Designing a minibinder against a Methylobacteriaceae addiction module antidote protein

The binder covers a surface made of the target's N-terminal strand, the faces of the helices that follow it, and nearby loops. The target is an addiction module antidote protein from Methylobacteriaceae, and the binder is a 75-residue miniprotein.

Target sequence: MALETQPYDSAEHLKTPEHIAAYLDAVLEDNDPALLAHALGVIARARGMTQIAQDVGRSREQLYRTLSDKGNPQLDTLMGVLKSLGLRLSVHPVDVERSA

Starting binder: QRIIELNPTPEDLAQLLKDLHKATSEKEKKAAFRKFAKKQVGDILSDKMIDAIADKMYKEDPNFAYGSFYYRFIQ

Predicted starting complex, target first:
């Protein structure tokens, strides 16, 4: 019996602002700026890097580098990318105790 | 023909990215994928089949950085 596979586009499950927010919230648990940049790059590639680049006024190439696994986007870029995705920054207190 | 489609949660996708982001070797990247795949289809596919998929995926995209995974399985 032959096993045949096709590429699965993980970003197909990151189509709504709610799903993107849940993804980014999980990513932010590690408190790692490079991981966040990487995650935004995954989303941007899936949703359309060209459209997001236009929305934030940057070239596609600049955005690819900034949203890489070694990127550190400036705050205006971060906020602009989130806005293009239908999101805004919000802050919540951290839970310093892991028990319920 | 049988088609098996993945339906990962956003949290499952985030965990895969976290694991891939930390991985530096082929072995570690494949392990990240295997963990993700077992959660998605471990009830359907054997560990041997999942390993074969991991090998194929790594050959096609060694970084898995922006990887897409469509699985259509013919049994």
């Amino acid at each position: 019996m032959a096993l045949e596979t096709q590429p699965y586009d993980s970003a197909e499950h990151l189509k709504t602002p709610e799903h993107i927010a849940a993804y980014l919230d999980a990513v932010l648990e590690d408190n790692d700026p490079a991981l966040l940049a990487h995650a935004l790059g995954v989303i941007a590639r899936a949703r359309g890097m060209t459209q997001i680049a236009q929305d934030v006024g940057r070239s596609r190439e600049q955005l690819y580098r900034t949203l890489s696994d070694k990127g550190n986007p400036q705050l205006d870029t971060l906020m602009g990318v989130l806005k293009s995705l239908g999101l805004r920054l919000s802050v919540h207190p951290v839970d310093v105790e892991r028990s319920a | 023909q049988r088609i098996i489609e993945l339906n990962p949660t956003p949290e499952d996708l985030a965990q895969l990215l976290k694991d891939l982001h930390k991985a530096t070797s082929e072995k570690e990247k494949k392990a990240a994928f295997r963990k993700f795949a077992k959660k998605q289809v471990g009830d359907i596919l054997s560990d041997k089949m999942i390993d074969a998929i991991a090998d194929k995926m790594y050959k096609e995209d060694p970084n898995f950085a922006y990887g897409s995974f469509y699985y259509r399985f013919i049994q």

All structures and outcomes here are computed, and none has been confirmed by experiment. Each design is made from and compared with the current lead, initially the starting binder. Residues belong to the binder unless identified as the target's.

1. Q: Weaker or stronger: the binder with M49I, A65F and Y70F? A: Neither, by prediction, so the lead stays. F70 keeps the packing against target Y8, adds a backbone hydrogen bond to it and reaches target S10, suggesting the hydroxyl is dispensable here. Position 65 loses its backbone bond to target H38, while position 49 still only grazes target L3.

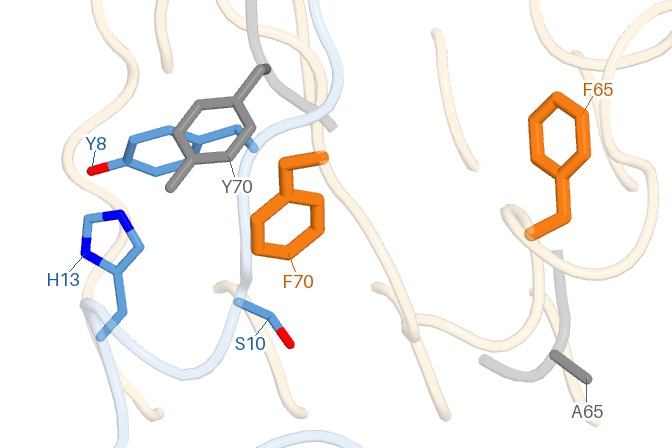
Y70F and A65F with target Y8, S10 and H13 in blue, old side chains in gray and new in orange, the old binder overlaid on the new pose. The close-ups each come from a single predicted structure, whose polar contacts are dashed; the text follows the consensus of the predictions, so the two can differ.

2. Q: Do E11D, L17F and Y70L reduce affinity for the target? A: Yes, predicted affinity falls sharply, and no reliable binding arrangement emerges. In the lead, L17 nestles against target L35, H38 and A39. A phenyl ring may be too bulky there, though the other mutations could share the blame.

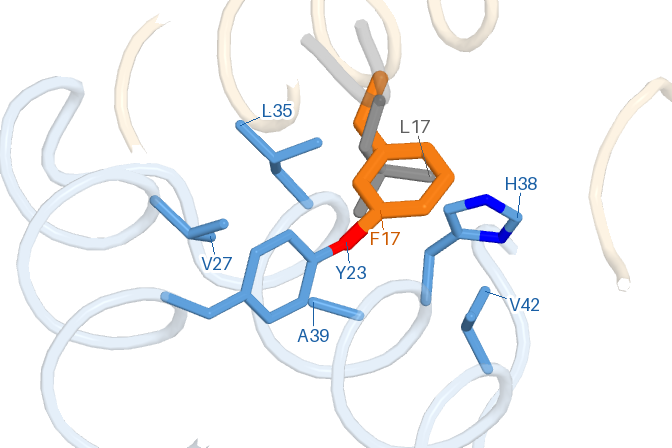
L17F among target L35, H38 and A39.

3. Q: Could K18E, Y66F and F73R weaken the interaction? A: Yes, they are predicted to weaken it greatly, and the binder cannot be placed with confidence. K18 normally forms salt bridges with target E29 and D30, which would probably repel glutamate. F73R also puts a charge where a ring rests on target L3 and T5.

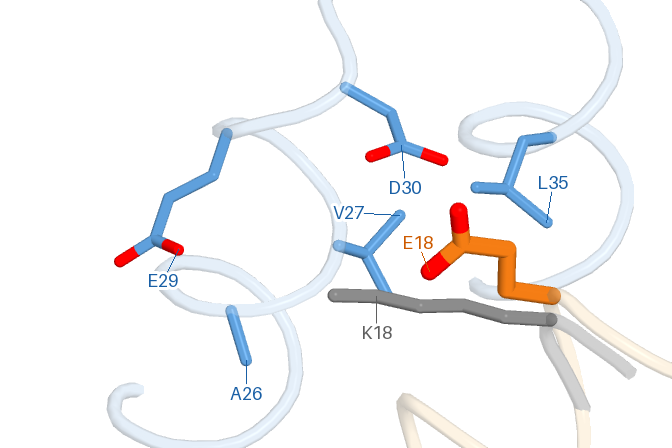
K18E near target A26, E29 and D30.

4. Q: Do F69Y, Y70F and F73I tend to improve or spoil binding? A: They seem to do neither in the prediction, and are not kept. F70 still lies against target Y8, and Y69 only brushes the target. I73 gives up target T5 but retains target L3, so another large hydrophobic residue may suffice there.

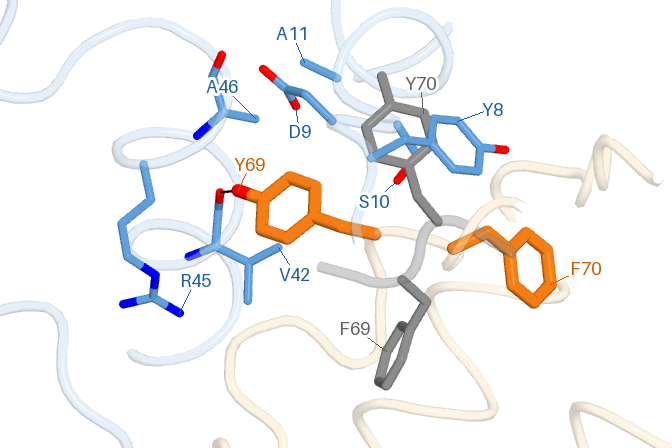
Y70F and F69Y near target Y8, D9 and S10, the old binder overlaid on the new pose.

5. Q: Weaker or stronger: the binder with Y66S, G67P and F69G? A: Neither; modelled binding is similar and the lead stands. S66 loses tyrosine's contact with target R45, P67 preserves a backbone hydrogen bond to target S10, and G69 gains one to target Y8. This loop may rely largely on its backbone here.

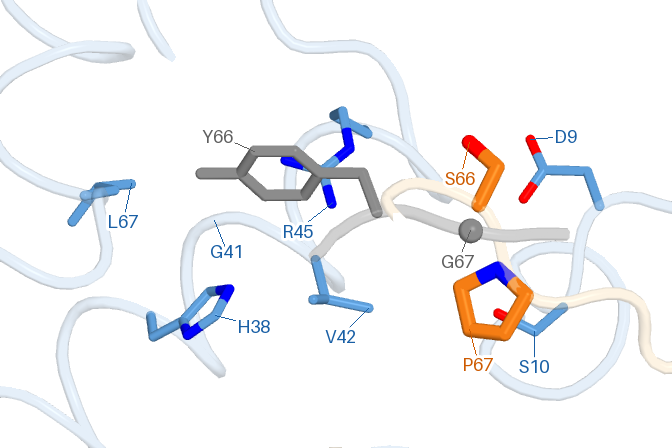
Y66S and G67P near target S10 and R45.

6. Q: Do K18I, M49I and Y70L reduce affinity? A: Yes, they are predicted to reduce it. I18 meets target L35 but forfeits the salt bridges to target E29 and D30 and the hydrogen bond to target A26. L70 leaves target Y8, and I49 remains peripheral. Either the missing charge or the missing ring could be responsible.

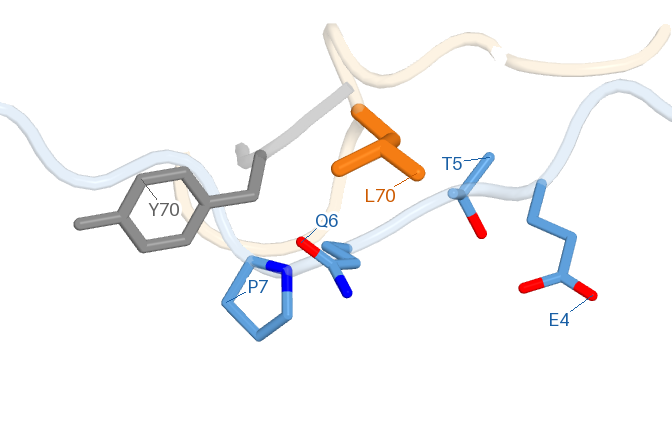
Y70L near target Q6 and P7, the old binder overlaid on the new pose.

7. Q: Could A37V, E60K and A65D weaken the interaction? A: Unlikely; they are predicted to strengthen it, and all three enter the current lead. Where A65 offers target H38 only a backbone hydrogen bond, D65 both bonds to it and packs against it. Carboxylate is a good partner for histidine, and V37 and K60 make no lasting target contact, but no mutation is tested alone. R72 also gains a hydrogen bond to target Q6.

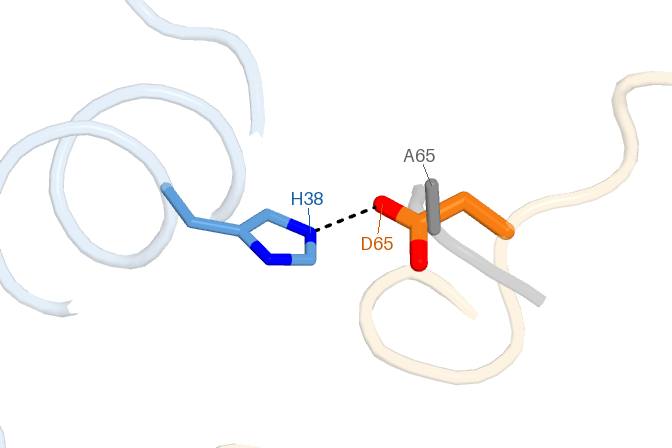
A65D beside target H38.

8. Q: Do L6M, A14R and Y71I tend to improve or spoil binding? A: They spoil predicted binding badly. R14 gains salt bridges to target E29 and D30 but abandons alanine's contact with target Y23. M6 loses the backbone bond to target H13, and I71 loses tyrosine's packing along target T5, Q6 and P7. The new charge pairs apparently cannot repay these losses.

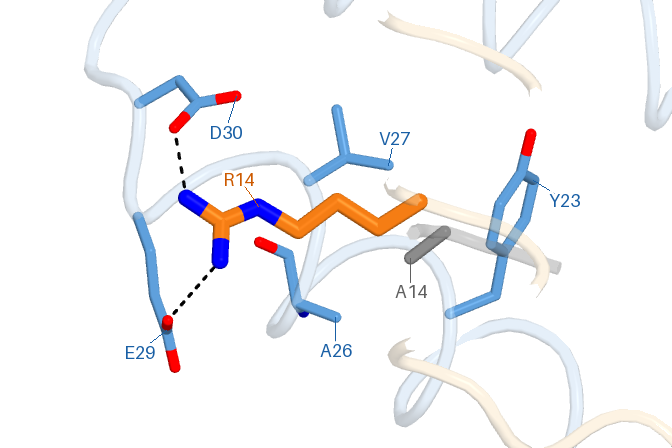
A14R near target Y23, E29 and D30.

9. Q: Weaker or stronger: the binder with P10R, E11G and L13A? A: Much weaker, as modelled. R10 adds hydrogen bonds to target H13 and H19, but A13 no longer reaches target L14. Lost hydrophobic packing may contribute, as may a helix loosened by glycine at position 11.

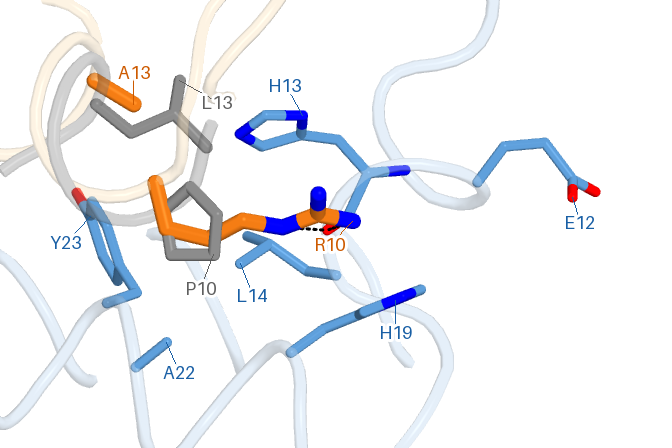
P10R and L13A near target L14, H19 and Y23.

10. Q: Do L13V, H21V and A52L reduce affinity? A: Yes, computed affinity drops steeply. Valine at 13, like alanine, misses target L14. V21 keeps target L35 but loses target A34, D69 and H38, hydrogen bond included, while L52 merely skims target L3. Both valines seem too short for their sites.

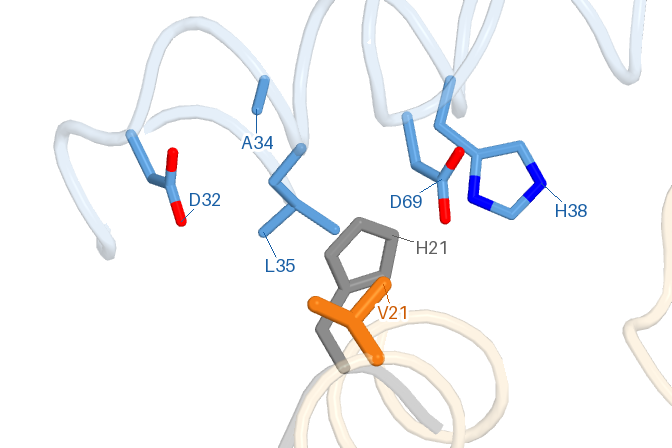
H21V near target A34, L35, H38 and D69.

11. Q: Could E5R, F69L and R72W weaken the interaction? A: Yes, weaker binding is expected. W72 lies along target Q6, P7 and Y8 but lacks arginine's hydrogen bonds to target Q6, including the backbone pairing. R5 slips off target Y8, and position 69 stays marginal. Extra aromatic surface may be a poor exchange for strand pairing.

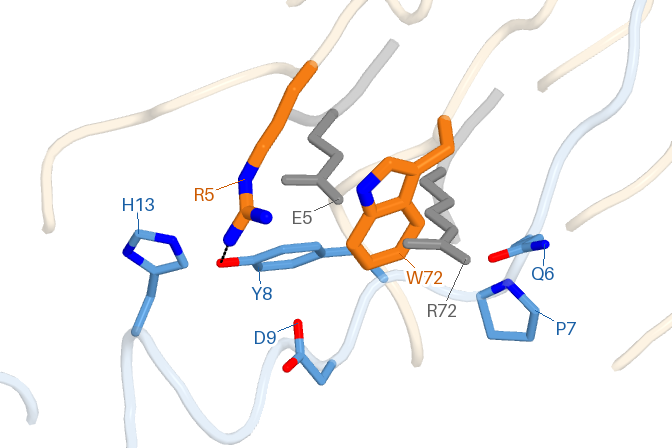
R72W and E5R near target Q6, P7 and Y8.

12. Q: Do A14P, K56Y and Q75E tend to improve or spoil binding? A: They tend to spoil it in the prediction. Direct contacts explain little: P14 still meets target Y23 and A26, and the other two positions hardly touch the target before or after. Proline may distort the first helix, consistent with P10 losing target Y23.

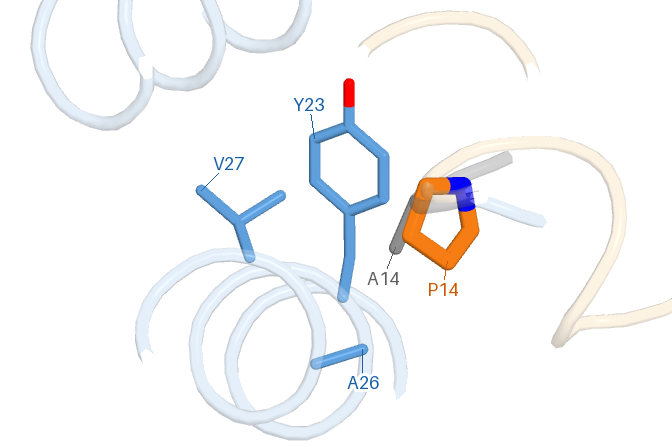
A14P beside target Y23, A26 and V27.

13. Q: Weaker or stronger: the binder with L45I, G67A and S68Y? A: Stronger, by prediction, and all three join the current lead. Where serine scarcely reaches the surface, Y68 packs against target H38, V42 and R45 and hydrogen-bonds to that arginine, a role suited to a ring with a hydroxyl. Y70 also gains target R45. I45 keeps target L3 and A67 remains marginal, so Y68 is a plausible contributor, though its effect is not isolated.

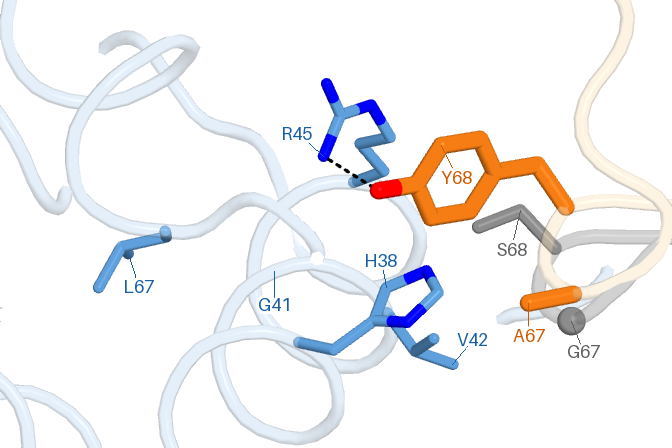
S68Y and G67A near target H38, V42 and R45.

14. Q: Do A67D, Y68G and Q75I reduce affinity? A: Yes, the predicted loss is large. G68 gives up all of tyrosine's contacts, and H21 separates from target H38. D67 gains a hydrogen bond to target H38 and a salt bridge to target R45, and I75 adds target M1, but these apparently cannot compensate.

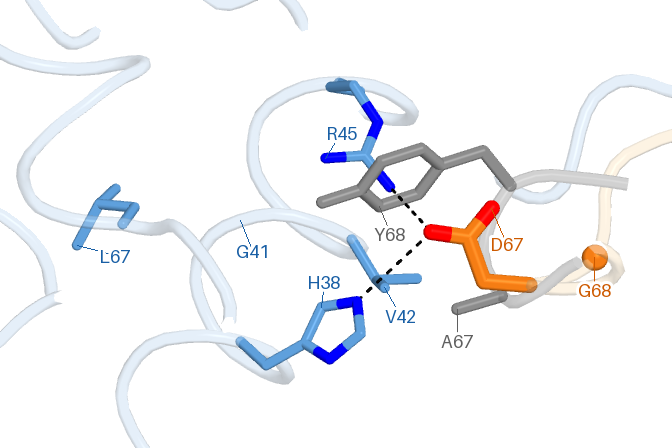
Y68G and A67D near target H38, V42 and R45.

15. Q: Could E5D, K18R and A67E weaken the interaction? A: Yes, they are expected to weaken it severely. The shorter D5 loses target Y8, and R18 keeps the salt bridge to target D30 but not to target E29. E67 meets target V42 while Y68 loses target H38. Preserving charge, as at 5 and 18, need not preserve geometry.

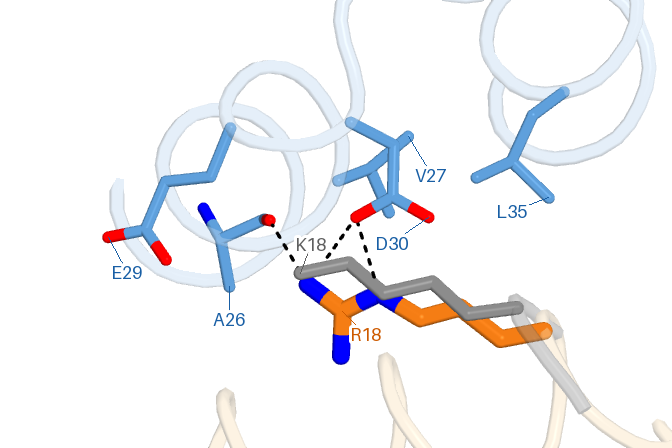
K18R near target A26, E29 and D30.

16. Q: Do H21R, I53L and F73V tend to improve or spoil binding? A: They greatly spoil modelled binding. R21 forms a salt bridge with target D32 but leaves target A34, H38 and D69. L53 loses close packing along the target's strand, and V73 loses target T5. Both the helical and strand patches suffer, and their shares cannot be separated.

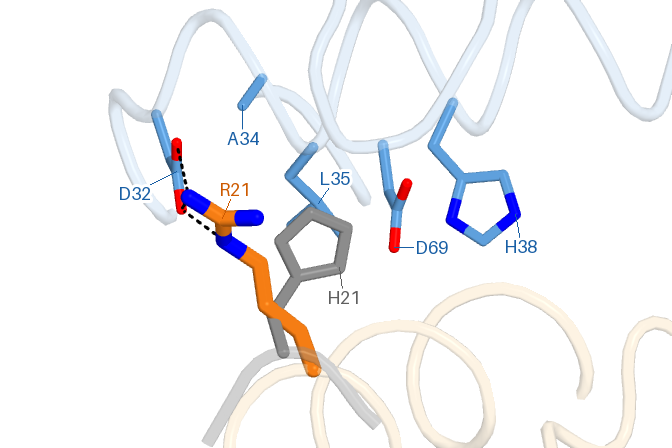
H21R near target D32, L35 and H38.

17. Q: Weaker or stronger: the binder with E5Q, L6I and R72K? A: Far weaker, as computed. K72 retains backbone pairing with target Q6 but loses arginine's other contacts with it. I6 drops the backbone bond to target H13, while Q5 still meets target Y8. I53 and K56 also lose target E4, suggesting that modest substitutions can shift distant contacts.

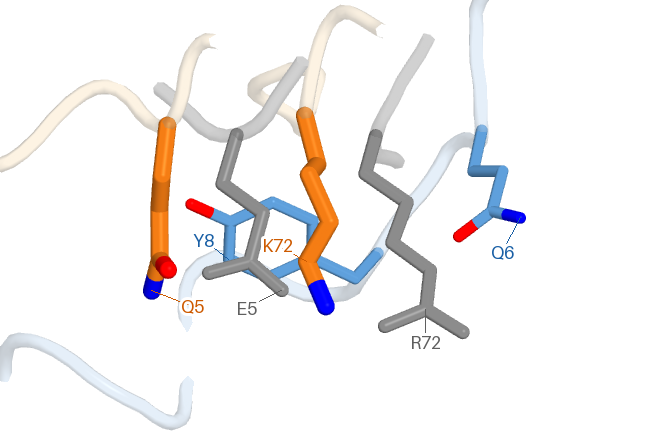
R72K and E5Q beside target Q6 and Y8.

The best binder overall is design 13, which carries A37V, L45I, E60K, A65D, G67A and S68Y. It is predicted to bind far better than the starting binder, and its interface is modelled with confidence.

Final binder: QRIIELNPTPEDLAQLLKDLHKATSEKEKKAAFRKFVKKQVGDIISDKMIDAIADKMYKKDPNFDYAYFYYRFIQ

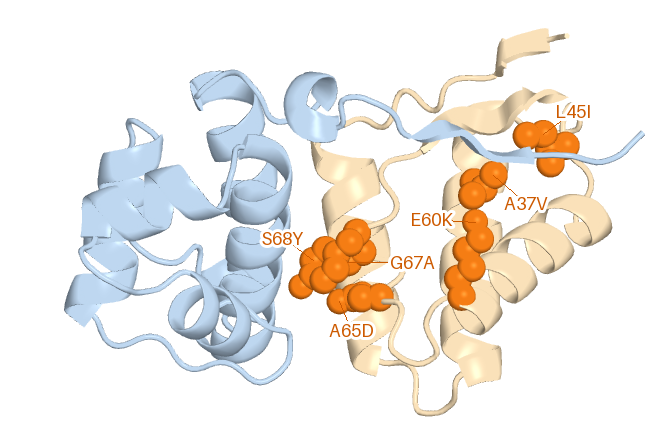
The final complex, with the target pale blue, the binder pale orange and side chains that differ from the start as orange spheres.

Because mutations come in groups, what this target wants at each position is an inference. Against the target's helices, the predictions favor leucines at 13 and 17 for hydrophobic packing, a compact A14 beside target Y23 and A26, and K18 bridging target E29 and D30. Around target H38 they favor hydrogen bonds from H21 and D65, plus an aromatic Y68 that extends to target V42 and R45.

Along the target's N-terminal segment, they favor backbone pairing through Y70, R72 and I74, rings at 70 and 71, and arginine's additional bond to target Q6. Hydrophobic I45, I53 and F73 cover target L3, while E5 and L6 meet target Y8 and H13, respectively.

The predictions argue against shortening 13 or 68, enlarging 17, replacing K18 or H21, placing proline or arginine at 14, and making 67 acidic. They also disfavor new salt bridges that come at the cost of established packing.